A minibinder against a Knr4/Smi1-like protein from Paenibacillus

The starting design is a 65-residue minibinder that lays its first helix across a Knr4/Smi1-like domain-containing protein from Paenibacillus. Every structure and outcome described here comes from computation, and no affinity has been measured.

The target sequence, possibly a single domain of the protein, is: MYIVSLRLVPVPSGLFRQVEQDMQVAFPDGYSRFLQQYGEGTYRGWFDIHSPDPDVLPPFAEYDLWEHEETSPITREQLRQCVAIGTTIDGDFLAVHPQVAGIVWLPRHSETIRVIPSKSASYTDTLDRIYQETFGDAESAVPAYFEPWNETKKHAFFLFTPENGSSLTLRELGTRCRGFFQPDLLIDNEHTGKIFIRELGGYIRLNYAYGREVAVFYEEEAAELFGEIAHLLQNNHCRPAPL

The starting binder is: MRRYFLDADEYPKEIKKKALADALFFLYRSRRRRGRKSAVARIEDAIVRVYREDGKLVLEEIEPE

The predicted pose of the binder on its target:
């Protein structure tokens, strides 16, 4: 697992014991250990791994998002008792419940609640299995990375607007960035390029699908390196965009 | 500018429950990830600002401009 920024915010161990006692839930194998070591953050650009939250799901029970009849693993009342342990950027919830053995999977784009086995050597092994089942083998073979949430992370957006008659593409701009700023990890496909740089504590993200957006995520301590990246981008038909 | 309250009976009934859930999710994620008290999201045909006011969830439509 590549750690995007070393500015980690570990979750205190006492929080997990209190929630386990108050809600009578068991967490997935390695979940609390992960949070105590790395803190909250985004895994594989899809999973948001966060500390236990017993308050988020009750309001969602009011919206009739899921079926609770017949073969459902939980009732609507049990949904109100769930402790959320993460989400995906697509709006799925991962939760635990004292009467359910495993992860309660609450999908955004289906009415069907699932239970996912949670026994593993590490929490990321469980998440990697979910990722492979969701996106297939090719996507699961892409190197895993973790983006910690903290108060020192900055970001900037740029719009790539080449002039008429220019042959420069956003993909070619990405190649120039890789040549100037030695990547520590590169994730590049037909839709998106991500150039991870250790000294940046972040990455450059190029959205090839529309050919117009570049994002830069960086630690505030890397402001000088960000300035160099921004200069290169602005010399190559990029202009700063509003946040 | 129109305002809607997800936690109150006074919100327009024509807004689909799934769209309201999306607004709540965007606010939740914005708060968890960035520590922010509001989020801007596209809900159906509108751009809205989502936030809490006096414990109630508010959707405030933003005019394009």
């Amino acid at each position: 697992m590549y750690i995007v920024s070393l500015r980690l915010v570990p979750v205190p161990s006492g929080l997990f014991r209190q929630v386990e006692q108050d809600m009578q839930v068991a967490f997935p194998d390695g979940y609390s250990r992960f949070l105590q070591q790395y803190g909250e953050g985004t895994y594989r650009g899809w999973f948001d791994i966060h500390s236990p939250d017993p308050d988020v799901l009750p309001p969602f029970a009011e919206y009739d998002l899921w079926e609770h009849e017949e073969t459902s693993p939980i009732t609507r009342e049990q949904l109100r008792q769930c402790v959320a342990i993460g989400t995906t950027i697509d709006g799925d919830f991962l939760a635990v419940h004292p009467q359910v053995a495993g992860i309660v999977w609450l999908p955004r784009h289906s009415e069907t609640i699932r239970v996912i086995p949670s026994k593993s050597a590490s929490y990321t092994d469980t998440l990697d299995r979910i990722y492979q089942e969701t996106f297939g083998d090719a996507e699961s073979a892409v190197p895993a990375y973790f983006e910690p949430w903290n108060e020192t992370k900055k970001h900037a957006f740029f719009l790539f607007t080449p002039e008429n008659g220019s042959s420069l593409t956003l993909r070619e701009l990405g190649t120039r960035c890789r040549g100037f700023f030695q990547p520590d990890l590169l994730i590049d496909n037909e839709h998106t390029g991500k150039i991870f740089i250790r000294e940046l504590g972040g990455y450059i993200r190029l959205n090839y699908a529309y050919g117009r957006e570049v994002a830069v995520f960086y630690e505030e301590e890397a402001a000088e390196l960000f300035g160099e990246i921004a200069h290169l981008l602005q010399n190559n038909h990029c202009r700063p965009a509003p946040l | 500018m129109r305002r809607y309250f997800l936690d109150a009976d006074e919100y327009p009934k024509e807004i689909k429950k799934k769209a309201l859930a999306d607004a709540l999710f965007f606010l939740y994620r914005s708060r968890r990830r960035r520590g922010r008290k509001s989020a801007v999201a596209r809900i159906e045909d509108a751009i809205v600002r989502v936030y809490r006011e006096d414990g109630k969830l508010v959707l405030e439509e933003i005019e394009p401009e």

Near one end of the helix, binder K17 and D22 form salt bridges with target D64 and R108. In the middle, binder L20, A21, L24, F25 and Y28 cover a largely hydrophobic surface that includes target F60, Y63, L65 and F93. At the far end, binder R29, R32 and R33 meet the target's acidic D48, E40, D53 and E147. Each variant is made from, and compared with, the best design so far, called the incumbent.

The first variant combines L20I and A21Y. Binder L20 rests on target Y63, and A21 on F60, Y63 and L65. With these mutations, the binder is predicted to bind more strongly, and the variant becomes the incumbent. I20 keeps the contact with Y63, while Y21 lies against target F60, W66 and R108 and hydrogen bonds to the backbone of G91. The pose shifts, and binder K17 exchanges its salt bridge with D64 for one with E111. The tyrosine plausibly fills space that alanine leaves empty, although the two mutations are not tested separately.

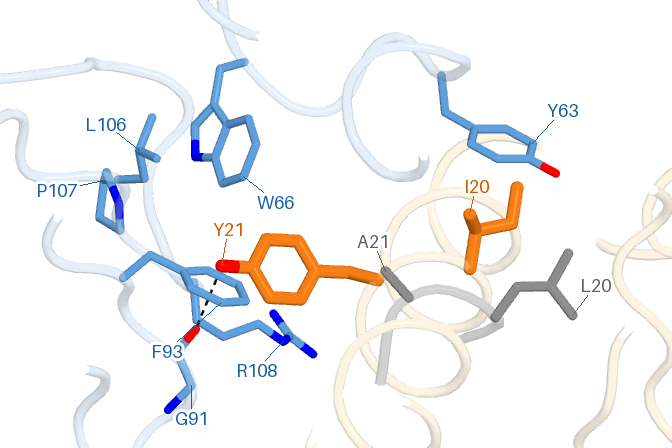
L20I and A21Y near target Y63, W66, G91 and R108, with old side chains in gray, new ones in orange and target residues in blue. Dashes in these pictures mark polar contacts in a single prediction; only those that persist from model to model count as bonds in the text.

F25N replaces a binder ring that sits on target T87, G91 and F93. Predicted affinity stands below that of the incumbent. The asparagine only grazes F60, G91 and F93, which suggests that a small polar amide covers this mostly nonpolar patch poorly.

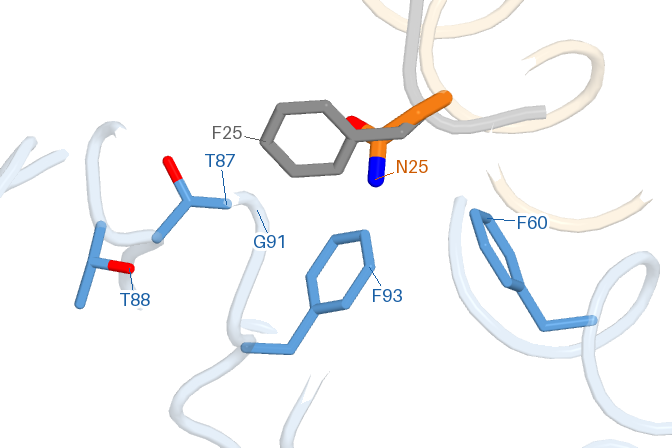
F25N beside target F60, T87, G91 and F93.

The next variant pairs Y21E with R32K. Binder Y21 contacts target F60, W66, R108 and G91, while R32 forms salt bridges with E40 and D53 and leans on H50. The modelled outcome for engagement of the target is a large loss, and the binder can no longer be placed with confidence. Putting a carboxylate among aromatic rings is a likely cause, but the lysine may contribute.

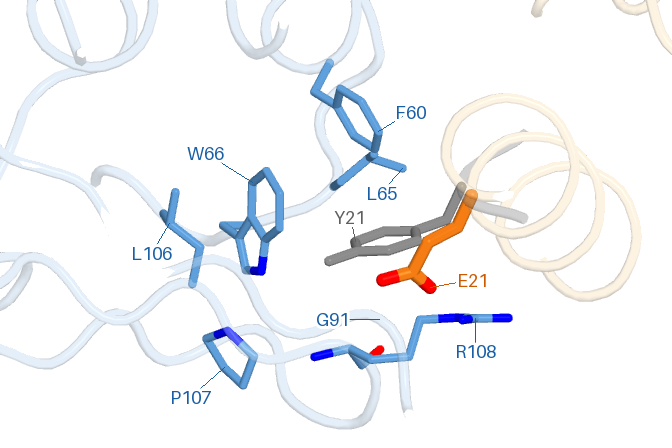
Y21E with target F60, L65, W66, G91 and R108.

R32F changes that same arginine alone, at its site by target E40, H50 and D53. The mutation is expected to lower affinity. The phenylalanine finds target W149, but this apparently does not compensate for the lost pairing with the acidic residues.

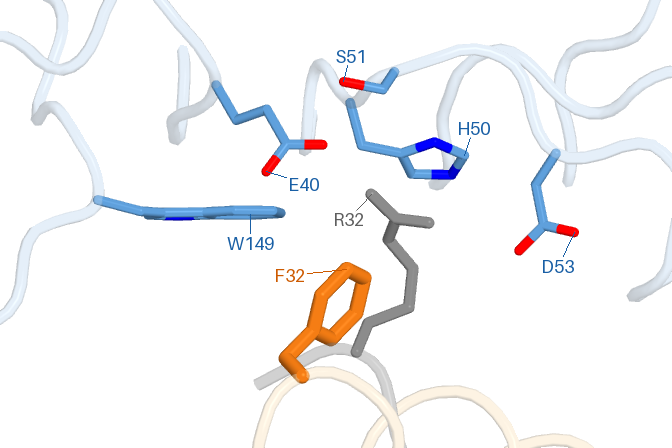
R32F among target E40, H50, D53 and W149.

L57Q lies in the binder's fourth strand, where the leucine only brushes target Y63. The variant gives a predicted loss of affinity. The glutamine makes no lasting contact, and binder R52 loses its salt bridge to target E62. So marginal a contact explains little, and the leucine may matter more for the binder's own packing.

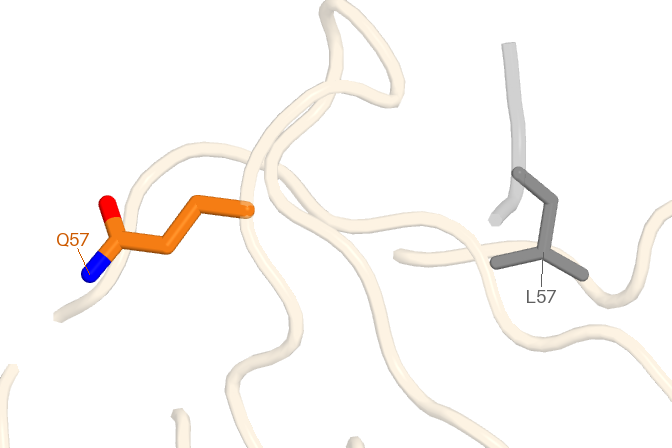
L57Q, with the old binder laid onto the new pose and no target residue near enough to draw.

R29L alters a helix residue that has no stable target contact in the incumbent. For this mutation, computed binding is about steady, and the incumbent is retained. The leucine also stays clear of the target, so the position seems to contribute little in this pose.

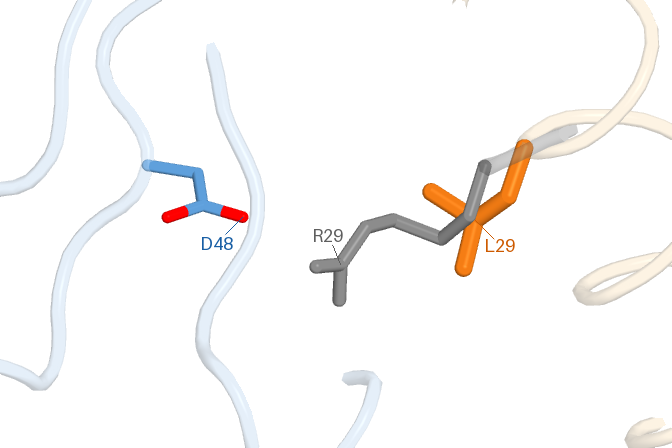
R29L near target D48.

L24W enlarges a binder residue nestled against target P59, F60 and Y63. With tryptophan here, the binder is predicted to bind less strongly. The indole touches P59 and F60 and hydrogen bonds to the backbone of V56, but contact with Y63 goes, as do the salt bridges from binder K17 to E111 and R52 to E62. The ring is probably too bulky to fit without disturbing its neighbours.

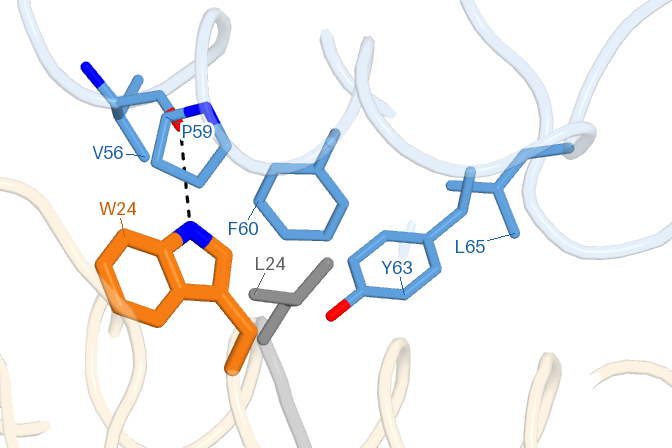
L24W against target V56, P59, F60 and Y63.

F25E and R29K are introduced together, the first at the ring covering target T87, G91 and F93, the second at an arginine without a settled partner. Predicted affinity stands far below that of the incumbent, and no reliable binding mode emerges. Since position 29 tolerates leucine, suspicion falls on the charge placed against the nonpolar patch, though neither mutation is isolated.

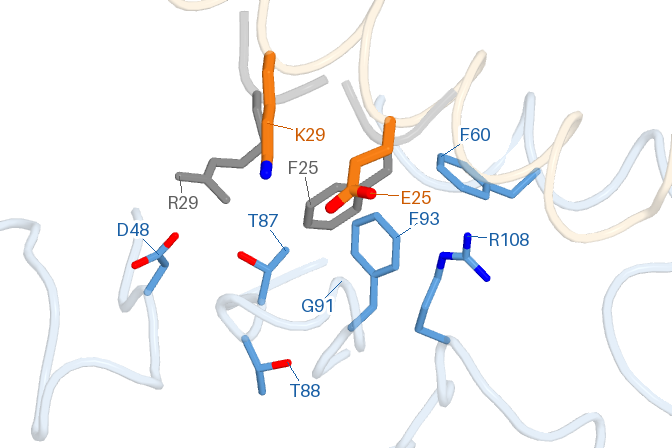
F25E and R29K with target D48, F60, T87, G91 and F93.

Another variant joins R31Y to R32E. Both binder arginines pair with target D53, and R32 also reaches E40 and H50. The computed outcome for engagement is a loss. Neither replacement holds a target contact. Removing positive charge and adding a carboxylate beside an acidic surface is likely unfavorable, but the share of each mutation is unknown.

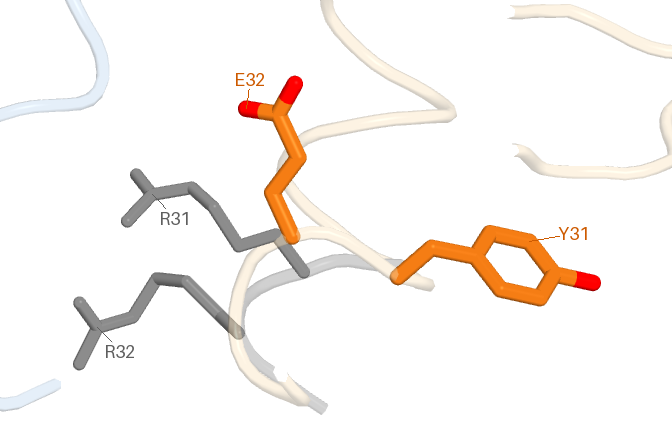
R31Y and R32E, with the old binder laid onto the new pose and no target residue within drawing range.

D22N neutralizes the binder aspartate that pairs with target R108. It is expected to leave affinity essentially intact, and is not carried forward. The asparagine hydrogen bonds to R108, so a neutral polar partner appears sufficient.

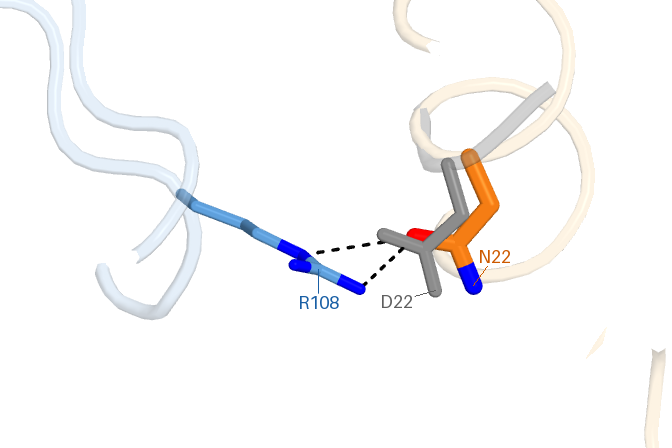
D22N beside target R108.

R32W puts an indole in place of the binder arginine contacting target E40, H50 and D53. The prediction for this variant is a loss of affinity. The tryptophan finds no consistent partner, and neighbouring R31 loses its salt bridge to D53. As with phenylalanine, aromatic surface seems a poor substitute for charge here.

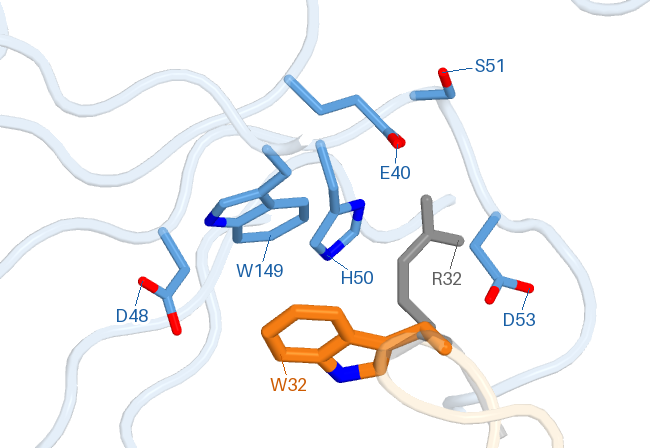
R32W among target E40, H50, D53 and W149.

Y28F and R31A follow as a pair. Binder Y28 hydrogen bonds to target H50 and lies on H50, V56 and F93, while R31 pairs with D53. For this pair, modelled binding is lower. F28 preserves the packing and adds T87 but cannot form the hydrogen bond, and A31 does not reach the target. Either missing polar interaction could be responsible.

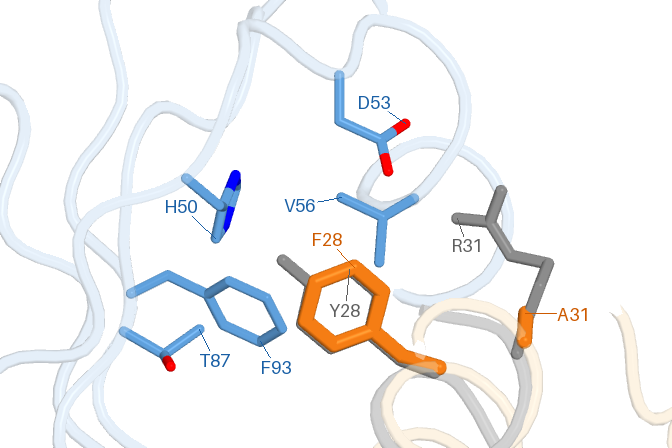
Y28F and R31A with target H50, D53, V56 and F93.

F25I substitutes a branched aliphatic side chain for the binder ring on target T87, G91 and F93. So mutated, the binder is predicted to bind less strongly. The isoleucine contacts F60, G91 and F93 but not T87. Binder R29 gains a hydrogen bond to the backbone of T88, while R31 parts from D53. Hydrophobicity alone evidently does not guarantee a fit.

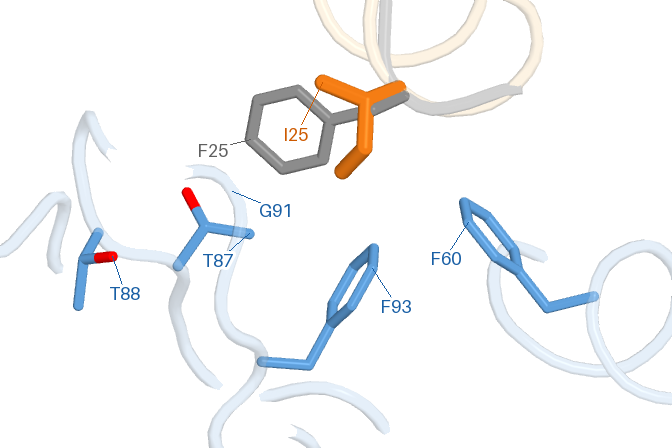
F25I beside target F60, T87, G91 and F93.

L24F places a phenyl ring where the binder leucine meets target P59, F60 and Y63. Predicted affinity falls below that of the incumbent. The ring retains only F60, and binder K17 loses its bonds to D64 and E111. Together with L24W, this suggests that the site suits leucine's shape better than a rigid aromatic ring.

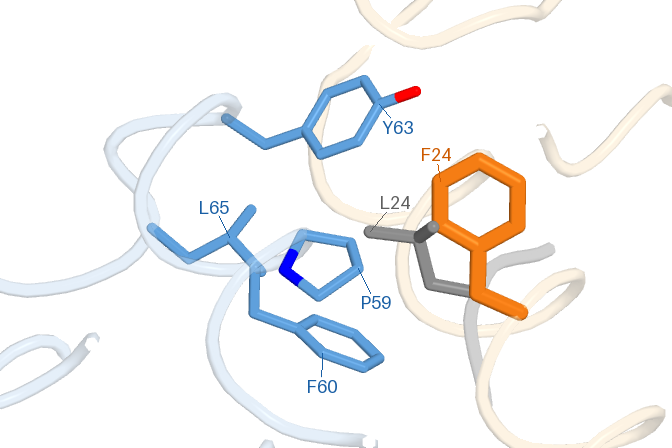
L24F against target P59, F60, Y63 and L65.

R52Y, in the binder's third strand, replaces an arginine paired with target E62. The predicted outcome for engagement is an improvement, and the variant becomes the incumbent. The tyrosine makes only glancing contact with target P59, while binder K17 regains a salt bridge with D64. These contacts do not clearly explain the gain, and the effect may be indirect.

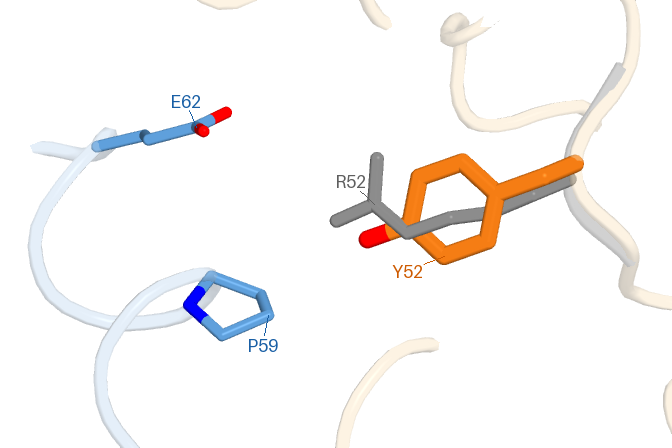
R52Y near target P59 and E62.

A8P changes a binder loop residue that lies on target E62 and Y63. It is expected to raise affinity, and is carried forward into a new incumbent. The proline touches the same residues. Its ring restricts the backbone and may hold the loop in a shape suited to the target, a benefit that contacts alone would not show.

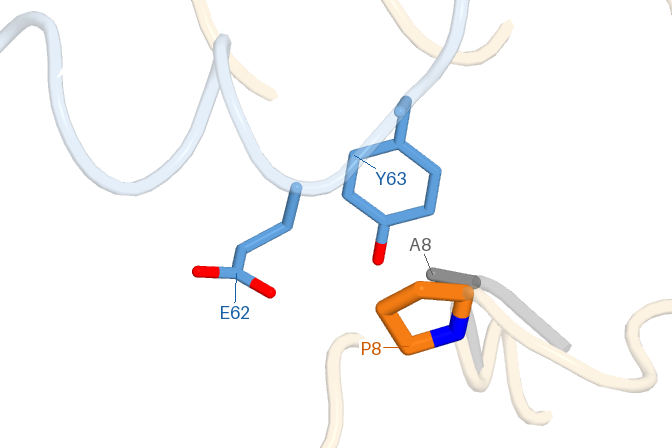
A8P against target E62 and Y63.

K18E reverses the charge of a binder lysine lying close to the positively charged target R108. The variant is predicted to be roughly at parity with the incumbent, which stays. The glutamate rests against R108 without forming a salt bridge, suggesting that the like charges cost little to begin with.

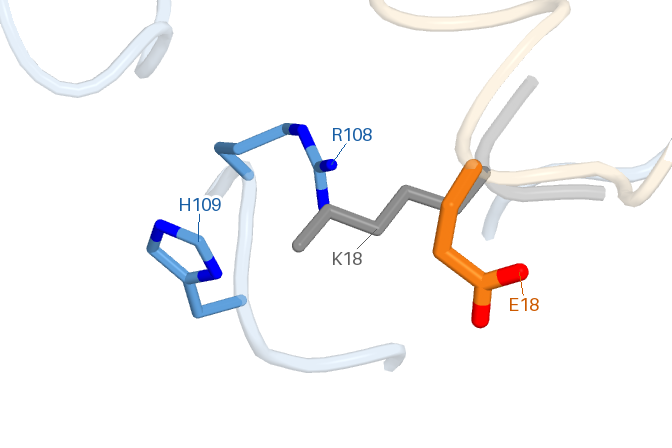
K18E near target R108 and H109.

F25V shrinks the binder residue covering target T87, G91 and F93. For this mutation, predicted binding is about steady, and the phenylalanine is kept. The valine contacts F60 and F93, while binder R29 trades the salt bridge it now has with D48 for hydrogen bonds to the backbone of T88 and I89. These may offset the smaller side chain. The contacts do not settle why valine is tolerated when isoleucine is not, and the two are tested in different incumbents.

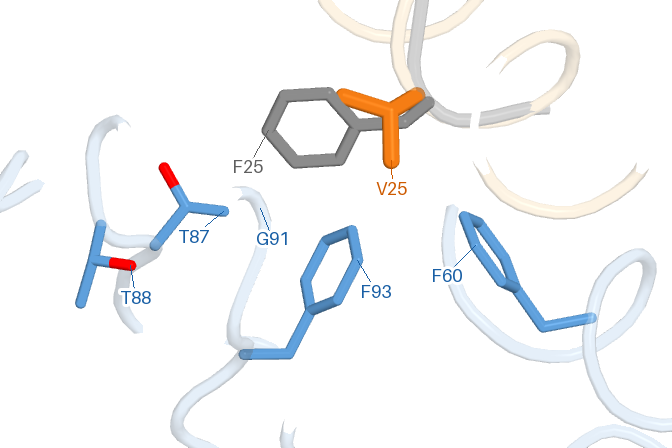
F25V beside target F60, T87, G91 and F93.

The best design overall carries A8P, L20I, A21Y and R52Y. Its interface is modelled with confidence, and it is predicted to bind far better than the starting design.

Its sequence is: MRRYFLDPDEYPKEIKKKAIYDALFFLYRSRRRRGRKSAVARIEDAIVRVYYEDGKLVLEEIEPE

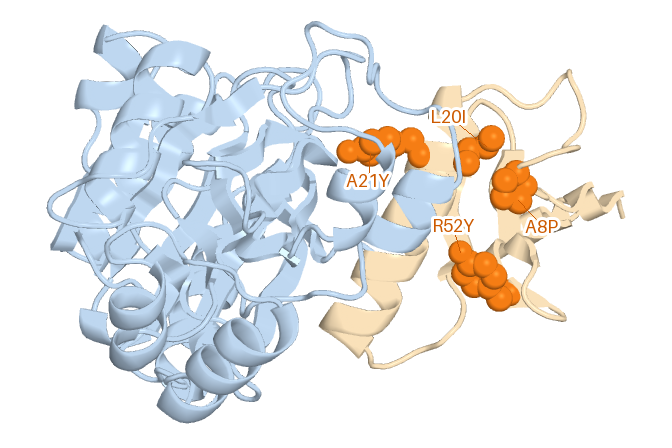
The final complex, with the target in pale blue, the binder in pale orange and side chains that differ from the start as orange spheres.

The predictions favor a helix with a closely fitted hydrophobic centre. At binder position 21 they favor tyrosine, which spans target F60, L65, W66 and R108 and bonds to the G91 backbone, with isoleucine at 20 against Y63. Position 24 prefers leucine to aromatic rings over P59, F60 and Y63. Position 25, over F93, is served by phenylalanine or possibly valine, but less well by isoleucine or asparagine. Tyrosine at 28 supplies both packing and a hydrogen bond to H50. Acidic residues at 21 and 25 are best avoided, as each occurs in a double mutant that loses a dependable pose.

Around this centre, the predictions favor keeping arginines at binder positions 31 and 32, facing the acidic region around target D53, although in the final model only R31 forms a salt bridge and R32 rests on H50. Aromatic replacements at 32 fare worse. Positions 18, 22 and 29 tolerate the single mutations tried. Outside the helix, the predictions favor proline at 8 against target E62 and Y63, tyrosine at 52, and leucine over glutamine at 57.